Biochemist: The target is a DUF7710 domain-containing protein from Bacteroidota, possibly just one domain of it: MTEVWVFHGAGGRFTSGVFSTQAQAEVFINRYRLTGILTKYPVDSSAYDWAIQEKLFTPTKPAHYEAGFIQRFTTASQEHYHYDPDDLG

The starting design is an 83-residue minibinder: QTLEELLKELKKGGYNQGTKDLEEAFNKLKKTKDKKKRKEFIREFNYILDKIKSGIEESKDEDDKKRLKLIEKIQKKMKKEYN

Modelled complex:
């Protein structure tokens, strides 16, 4: 397994589901008519390392190599999909 | 100061693809006439901006503090102009 699908529900502070496939995640999301974002993550790779490897982020100053920056690092560039039951109807 | 000028100012620095994706979402938003697609592009734009914000909102770095203020300006202007 080289990737997982992670669901972050609207209004929640933390991830509420991790799934091996988008289809499995959608079973959960649709069953409960959830609002949120489903994102594909590479396994065993941090968002920071992944973004640098994919040339989506280039560190340009010392602060970008500091623990605080790295542990807070996020990116919107991973493949992701928005779910909202209000869009259905 | 226009949203385009604010976005160009935000693009400066090391978060290259995030600001490129943000500009692309904004350009699509400006061009769309379809109400459903417009809503989708606003949602994508706000998501990208929230991701950038979340990585820097607790930073003590002065450049990040300036970027955070700029992001907040962009968010306010987006709400006024595109709801």
């Amino acid at each position: 397994m080289t990737e997982v699908w992670v669901f972050h529900g609207a209004g929640g502070r933390f991830t509420s589901g991790v799934f091996s496939t988008q289809a499995q995640a959608e079973v959960f999301i649709n069953r409960y008519r959830l609002t949120g974002i489903l994102t594909k993550y590479p396994v065993d790779s941090s968002a920071y390392d992944w973004a640098i490897q994919e040339k989506l982020f280039t560190p340009t100053k010392p602060a970008h190599y500091e623990a605080g920056f790295i542990q807070r690092f996020t990116t919107a560039s991973q493949e992701h999909y928005h779910y909202d039951p209000d869009d259905l109807g | 100061q226009t949203l385009e000028e604010l976005l160009k100012e935000l693009k400066k620095g090391g978060y290259n693809q995030g600001t490129k994706d943000l500009e692309e979402a904004f350009n699509k938003l400006k061009k769309t006439k379809d109400k459903k697609k417009r809503k989708e592009f606003i949602r994508e734009f706000n998501y990208i901006l929230d991701k950038i914000k979340s990585g820097i909102e607790e930073s003590k770095d002065e450049d990040d503090k300036k970027r955070l203020k700029l992001i907040e300006k962009i968010q306010k202007k987006m709400k006024k102009e595109y709801n």

Where do they meet?

Structural biologist: The binder's third helix lies across the target's Ile37, His80, His82 and the loop around Thr74 to Ala76, with basic side chains reaching the target's Asp84 and Asp87. Flanking binder residues approach the target's Leu56, Phe57, Lys61, Arg72 and Phe73. All structures and binding outcomes here are predictions from modeled interfaces, not measurements.

Biochemist: The starting design is our template until something beats it. What does D61L do, given that the binder's loop residue Asp61 forms a salt bridge with the target's Lys61?

Structural biologist: Predicted affinity is much lower, and no reliable binding arrangement emerges. Leucine cannot pair with lysine, and it may also disturb the loop's shape.

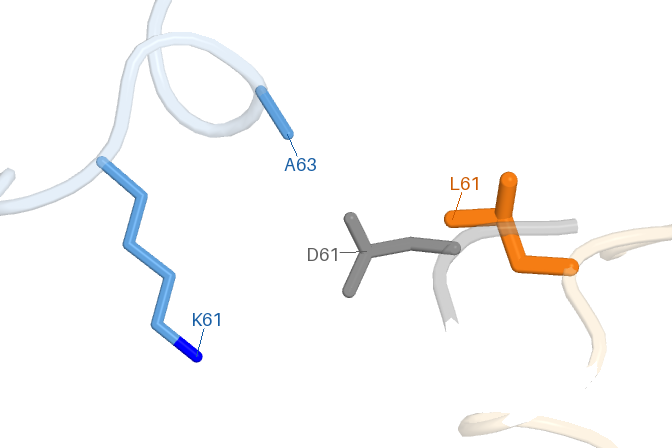
D61L near the target's Lys61 and Ala63, with the old side chain gray, the new one orange and target residues blue. In every panel, a dashed line is a polar contact in that particular model; the text counts only contacts that most of the models share.

Biochemist: And N16K? The binder's Asn16, in another loop, only grazes the target's Leu56.

Structural biologist: It is predicted to be harmless, with no gain either. Lysine finds no lasting partner, so this position probably contributes little. The template stays.

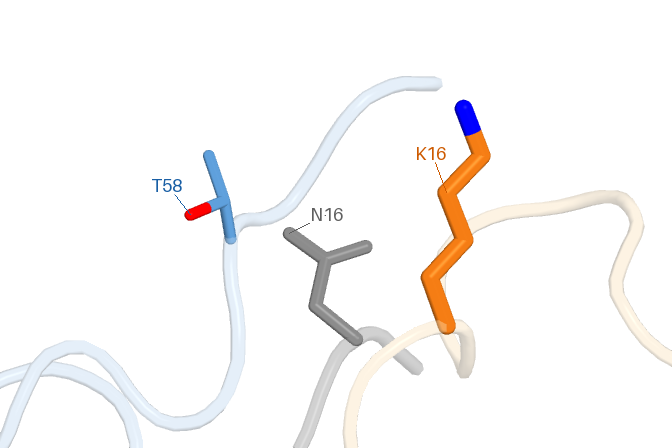
N16K near the target's Thr58.

Biochemist: Take G14S, G55P, E58D and D63E together. The binder's Gly14 has no stable contact, Gly55 hydrogen-bonds through its backbone to the target's Arg72, Glu58 brushes that arginine, and Asp63 pairs with the target's Lys61.

Structural biologist: Predicted affinity is higher, making this the template. Pro55 packs against the target's Phe69 and Phe73, Asp58 forms a salt bridge with its Arg72, Glu63 keeps the lysine pairing, and Ser14 skims the surface. Proline suits aromatic neighbors and stiffens loops, which may help, but no single substitution can take the credit.

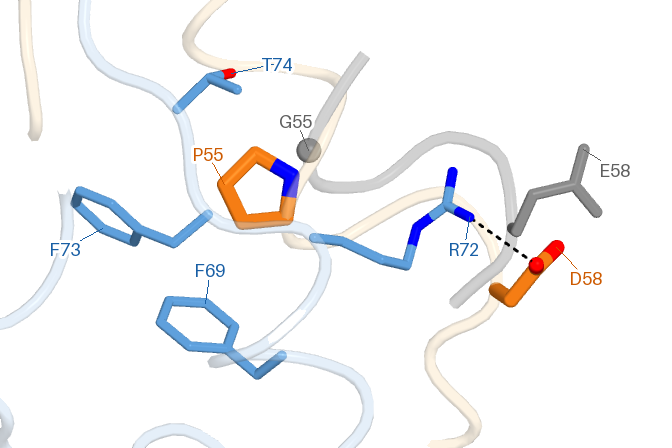
G55P and E58D with the target's Phe69, Arg72, Phe73 and Thr74.

Biochemist: What about I56E, E57A, D58Q and D61N? In this binder loop, Ile56 rests on the target's Phe69, Glu57 and Asp58 pair with its Arg72, and Asp61 with its Lys61.

Structural biologist: The set is predicted to be harmful. All three salt bridges and the isoleucine's packing disappear, although Ala57 makes a backbone hydrogen bond to the arginine. The loop probably fits this basic and aromatic surface less well.

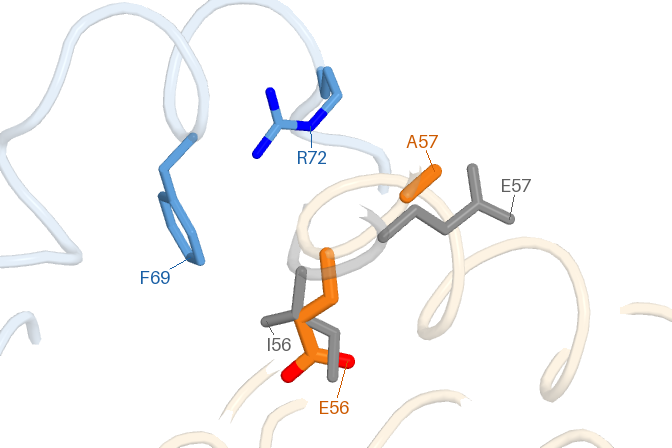
E57A and I56E with the target's Phe69 and Arg72.

Biochemist: Next come K36T, R43K, K51V and D64K. On the binder's third helix, Lys36 bonds to the backbone of the target's Asp87, Arg43 contacts its His82, Asp84 and Asp87, and Lys51 lies along its Thr74 to Ala76. The binder's Asp64, in the fourth helix, pairs with the target's Lys61.

Structural biologist: Predicted affinity is lower. Thr36 and Lys64 lose contact, Lys43 keeps the salt bridges without the packing, and Val51 packs but loses a backbone hydrogen bond. These losses may add up.

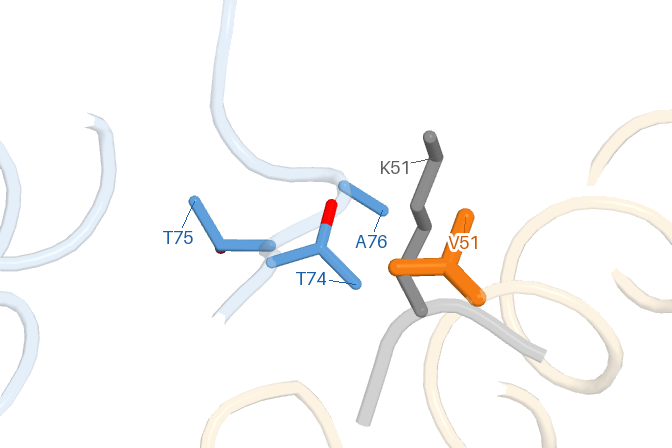
K51V with the target's Thr74, Thr75 and Ala76.

Biochemist: How does S14L fare? The binder's Ser14 lightly touches the target's Thr60 and Lys61.

Structural biologist: It is predicted to be harmful. Leucine makes no lasting contact, and the binder's Gln17 loses its hydrogen bond to the target's Thr75. Perhaps the bulkier side chain shifts the loop.

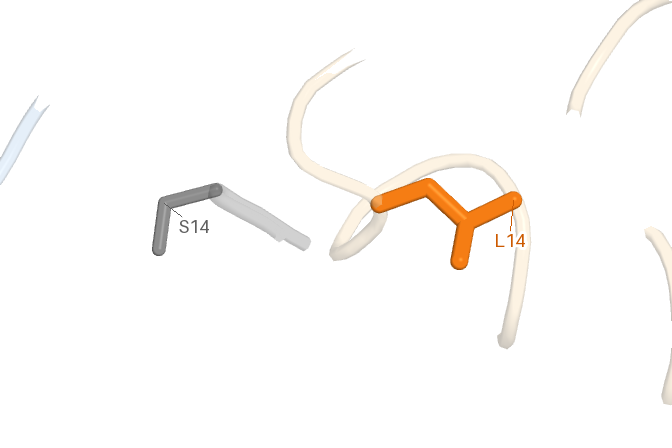
S14L, with the old binder laid onto the new pose and no target residue close enough to draw.

Biochemist: Consider K36Q, R43K, E44A and E63W. The binder's Lys36 and Arg43 engage the target's acidic patch, Glu44 hydrogen-bonds to the target's His80 and His82, and Glu63 pairs with its Lys61.

Structural biologist: Predicted affinity is far lower, with no dependable pose to inspect. Alanine cannot make those histidine bonds, and tryptophan cannot form a salt bridge, but the responsible change is unclear.

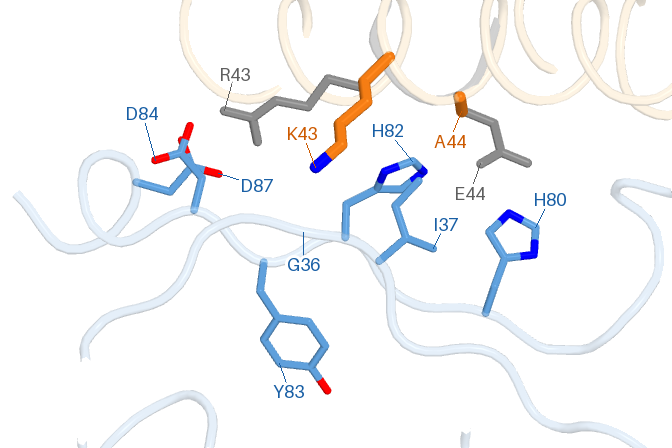
R43K and E44A, laid onto the earlier design's pose, near the target's His80, His82, Asp84 and Asp87.

Biochemist: And K36Q, K39R, K51R and I56V? The binder's Lys36 bonds to the target's Asp87, Lys39 pairs with its Asp84 and Asp87, Lys51 follows its Thr74 to Ala76, and Ile56 touches its Phe69.

Structural biologist: Together they are predicted to be harmful. Arg51 adds a hydrogen bond to the target's Tyr41, but Gln36 loses its hydrogen bond, Arg39 pairs with only one aspartate, and Val56 leaves the phenylalanine. The losses apparently outweigh the gains.

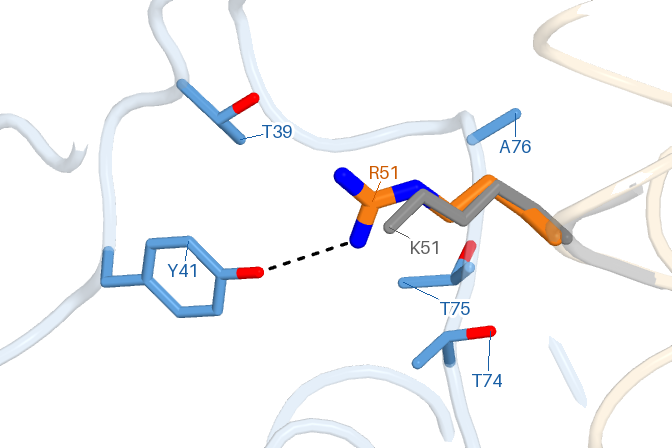
K51R with the target's Thr39, Tyr41 and Thr74 to Ala76.

Biochemist: What does E57A do alone, where the binder's Glu57 pairs with the target's Arg72?

Structural biologist: Predicted affinity is about the same, so the template stays. Alanine hardly reaches the arginine, suggesting that this salt bridge is dispensable, perhaps because the binder's Asp58 serves the same partner.

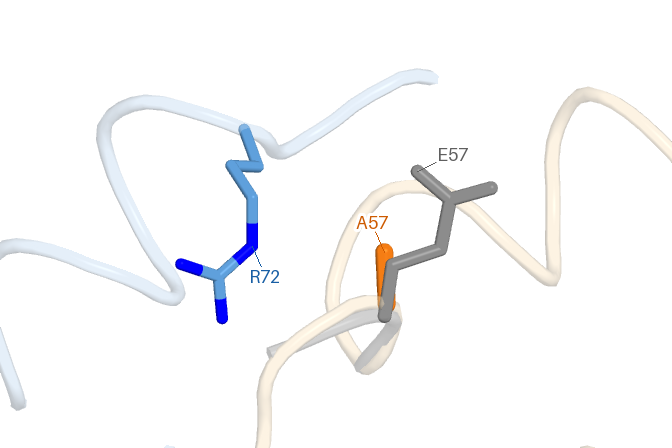
E57A beside the target's Arg72.

Biochemist: Now Q17E. The binder's loop residue Gln17 packs on the target's Phe73 and Thr75, hydrogen-bonding to that threonine and the backbone of its Thr74.

Structural biologist: This is predicted to be helpful and joins the template. Glu17 lies against the target's Leu56 and Phe57 and hydrogen-bonds to its Thr75 and Ser77. A carboxylate accepts hydrogen bonds well, and glutamate's length probably lets it reach both hydroxyls.

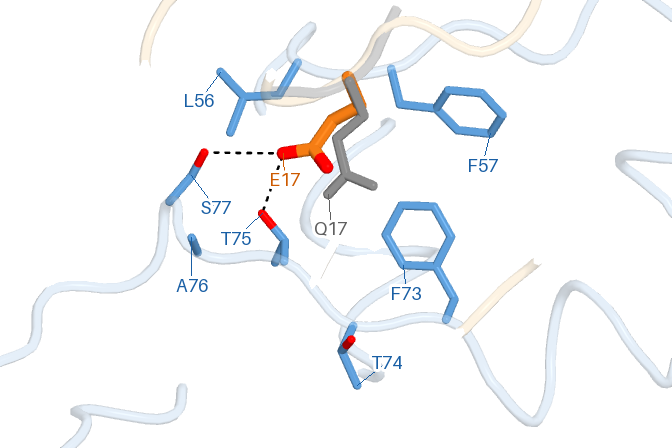
Q17E with the target's Leu56, Phe57, Thr75 and Ser77.

Biochemist: What about D64L? The binder's Asp64 forms a salt bridge with the target's Lys61.

Structural biologist: Predicted affinity is much higher, and Leu64 is carried forward. It packs against the target's Phe69, while the binder's Ser14 gains a hydrogen bond to the target's His64. Covering an aromatic ring is probably worth more than giving that lysine a third acidic partner.

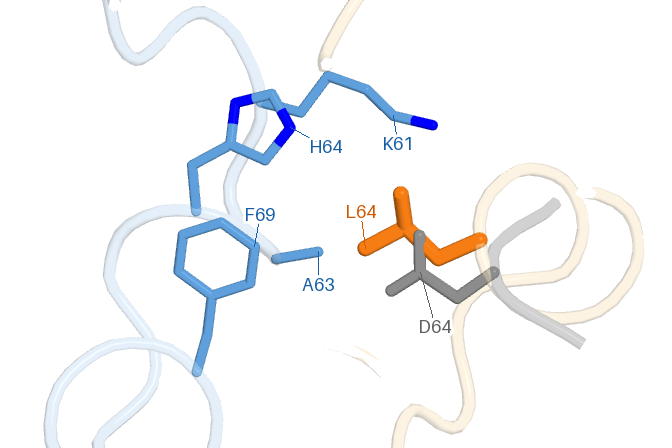
D64L with the target's Lys61, Ala63, His64 and Phe69.

Biochemist: Take S14H, E17W, D21Q and S54A. The binder's Ser14 touches the target's Lys61 and His64, Glu17 bonds to its Thr75 and Ser77, Asp21 grazes that serine, and Ser54 bonds to its Arg72.

Structural biologist: The combination is predicted to be very harmful. His14 bonds to the target's Thr60, Trp17 packs among its phenylalanines, and Gln21 bonds to its Ala76 and Ser77. However, Glu17's hydrogen bonds and one of Ser54's vanish, and the binder's Tyr15 and Leu64 leave the target's Phe69. Tryptophan may be displacing them.

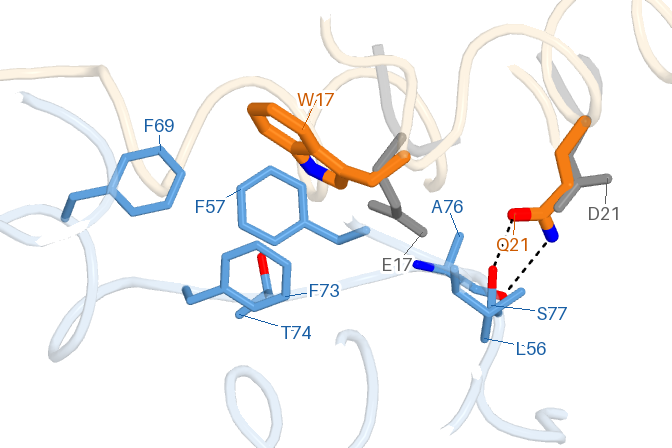
E17W and D21Q with the target's Phe57, Phe69, Phe73, Ala76 and Ser77.

Biochemist: How about S14T, K51S, D61E and E63Q? The binder's Ser14 bonds to the target's His64, Lys51 covers its Thr74 to Ala76, and Asp61 and Glu63 pair with its Lys61.

Structural biologist: Predicted affinity is much lower. Ser51 makes several hydrogen bonds, but Thr14 loses the histidine bond, both lysine pairings go, and Leu64 leaves the target's Phe69. That end of the interface seems to loosen.

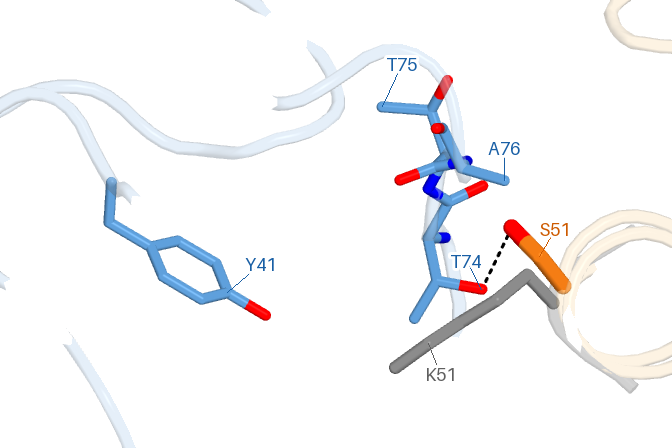
K51S with the target's Tyr41 and Thr74 to Ala76.

Biochemist: And L64H, where the binder's Leu64 rests on the target's Phe69?

Structural biologist: It is predicted to be harmless, and the template keeps leucine. Histidine packs on the same ring, suggesting that the contact matters more than strict hydrophobicity.

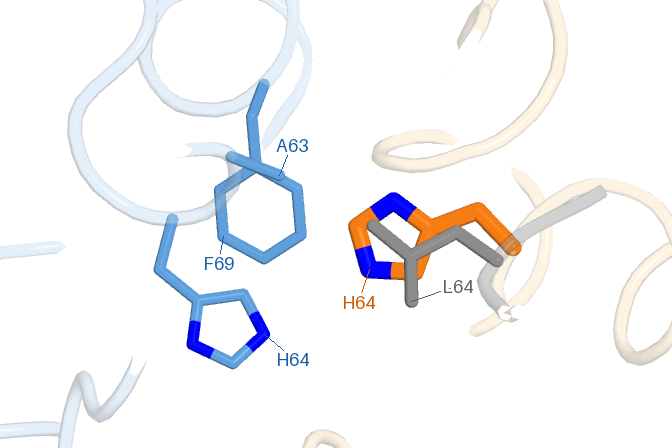
L64H with the target's Ala63, His64 and Phe69.

Biochemist: Next are E17I, K36N, R43H and K51Y. The binder's Glu17 bonds to the target's Thr75 and Ser77, Lys36 and Arg43 hold its acidic patch, and Lys51 covers its Thr74 to Ala76.

Structural biologist: Predicted affinity is far lower. Tyr51 preserves the lysine's contacts, but Ile17 and Asn36 lose touch, and His43 merely brushes the target's His82. Losing polar anchors in two regions is the likely cause.

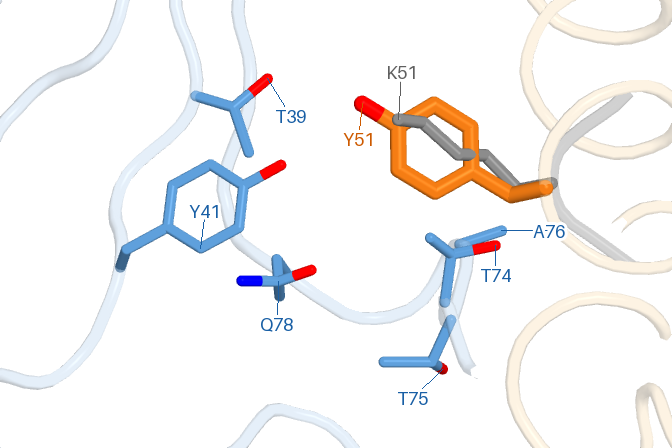
K51Y with the target's Thr39, Tyr41 and Thr74 to Ala76.

Biochemist: What does E57F do? The binder's Glu57 both packs and pairs with the target's Arg72.

Structural biologist: Predicted affinity is essentially unchanged, as is the template. The new residue makes a backbone hydrogen bond to the arginine, and even Asp58's salt bridge goes. Charge pairing here appears optional.

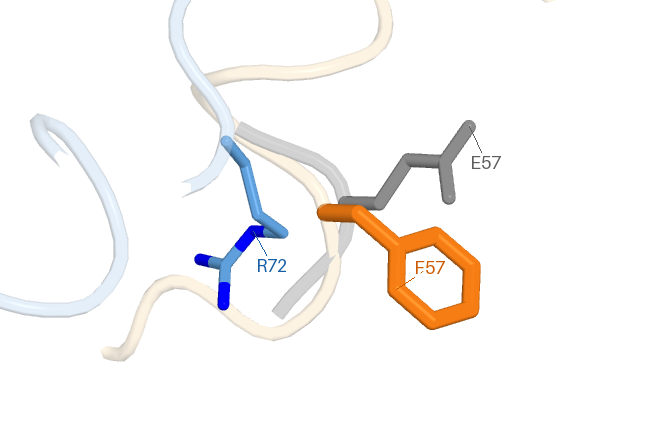
E57F beside the target's Arg72.

Biochemist: And E63D? The binder's Glu63 pairs with the target's Lys61.

Structural biologist: It is predicted to be harmless, and is not carried forward. Aspartate keeps the pairing, so either acid seems adequate. The binder's Asp61 loses its own salt bridge, hinting that this bridge alone does not explain the D61L result.

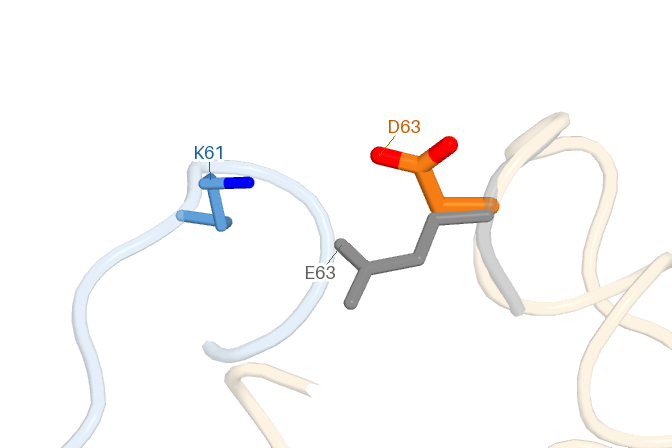
E63D beside the target's Lys61.

Biochemist: Consider Y15L, E17D, R43K and D58A. The binder's Tyr15 packs on the target's Phe57 and Phe69, Glu17 bonds to its Thr75 and Ser77, Arg43 pairs with its Asp84 and Asp87, and Asp58 with its Arg72.

Structural biologist: This round is predicted to be very harmful. Leu15 trades the aromatic rings for the target's Thr58, Asp17 loses both hydrogen bonds, Lys43 pairs with only one aspartate, and Ala58 scarcely makes contact. The smaller side chains probably fall short of their partners.

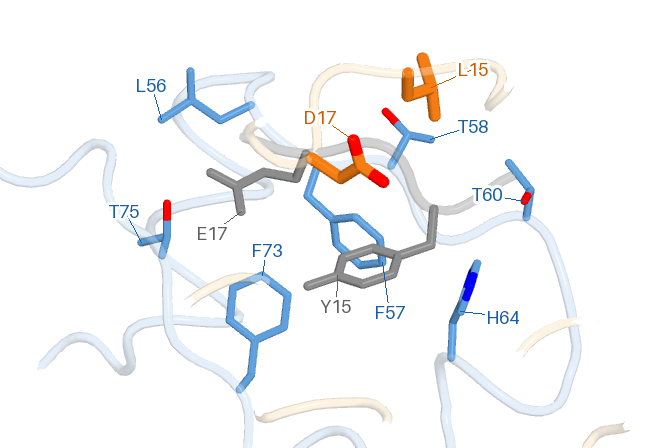
E17D and Y15L with the target's Leu56, Phe57, Thr58 and Thr75.

Biochemist: What about P55G, E57L, D58E and E63D? The binder's Pro55 sits on the target's Phe69 and Phe73, Glu57 and Asp58 pair with its Arg72, and Glu63 with its Lys61.

Structural biologist: Predicted affinity is much lower. Gly55 makes only a backbone hydrogen bond to the arginine, and the other three lose contact. Losing proline's packing and rigidity may matter, though it is not isolated.

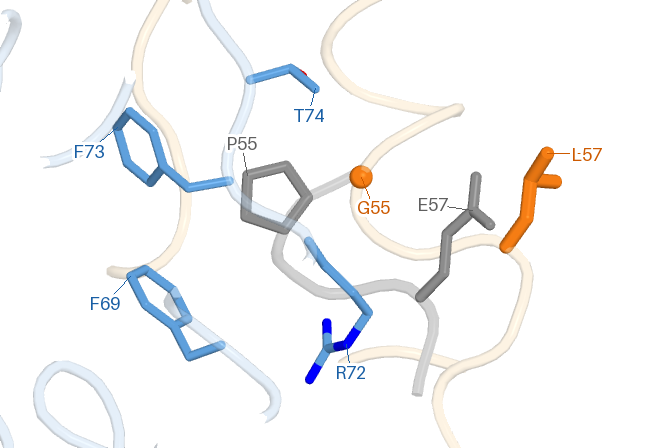
P55G and E57L with the target's Phe69, Arg72, Phe73 and Thr74.

Biochemist: Which design comes out best?

Structural biologist: The template carrying G14S, Q17E, G55P, E58D, D63E and D64L has a confidently modeled interface and much higher predicted affinity than the start: QTLEELLKELKKGSYNEGTKDLEEAFNKLKKTKDKKKRKEFIREFNYILDKIKSPIEDSKDEELKKRLKLIEKIQKKMKKEYN

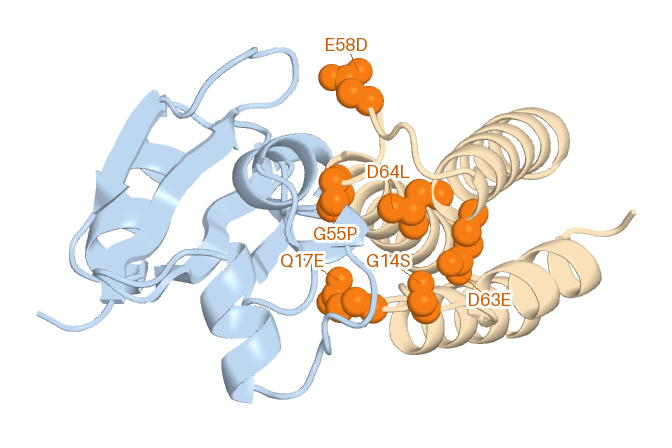
The final complex, with the target pale blue, the binder pale orange and side chains that differ from the start as orange spheres.

Biochemist: So what does this target want from a binder?

Structural biologist: The predictions most clearly favor glutamate at binder position 17, reaching the target's Thr75 and Ser77, and leucine or histidine at 64, covering its Phe69. The binder's Tyr15, Pro55 and Ile56 share that aromatic patch, though none is tested alone.

Along the third helix, the favored design keeps Lys36 and Arg43 facing the target's aspartates, Glu44 and Tyr47 against its His80 and His82, and Ile48 and Lys51 against its Ala76. These preferences rest on contacts or grouped substitutions.

The predictions also favor a small serine at binder position 14, aspartate at 61 and either acid at 63, near the target's Lys61, while 16 and 57 tolerate the single substitutions tried. They argue against leucine at 14 or 61, and against sets of changes that gain new contacts while giving up the established polar anchors or the packing on the target's Phe69.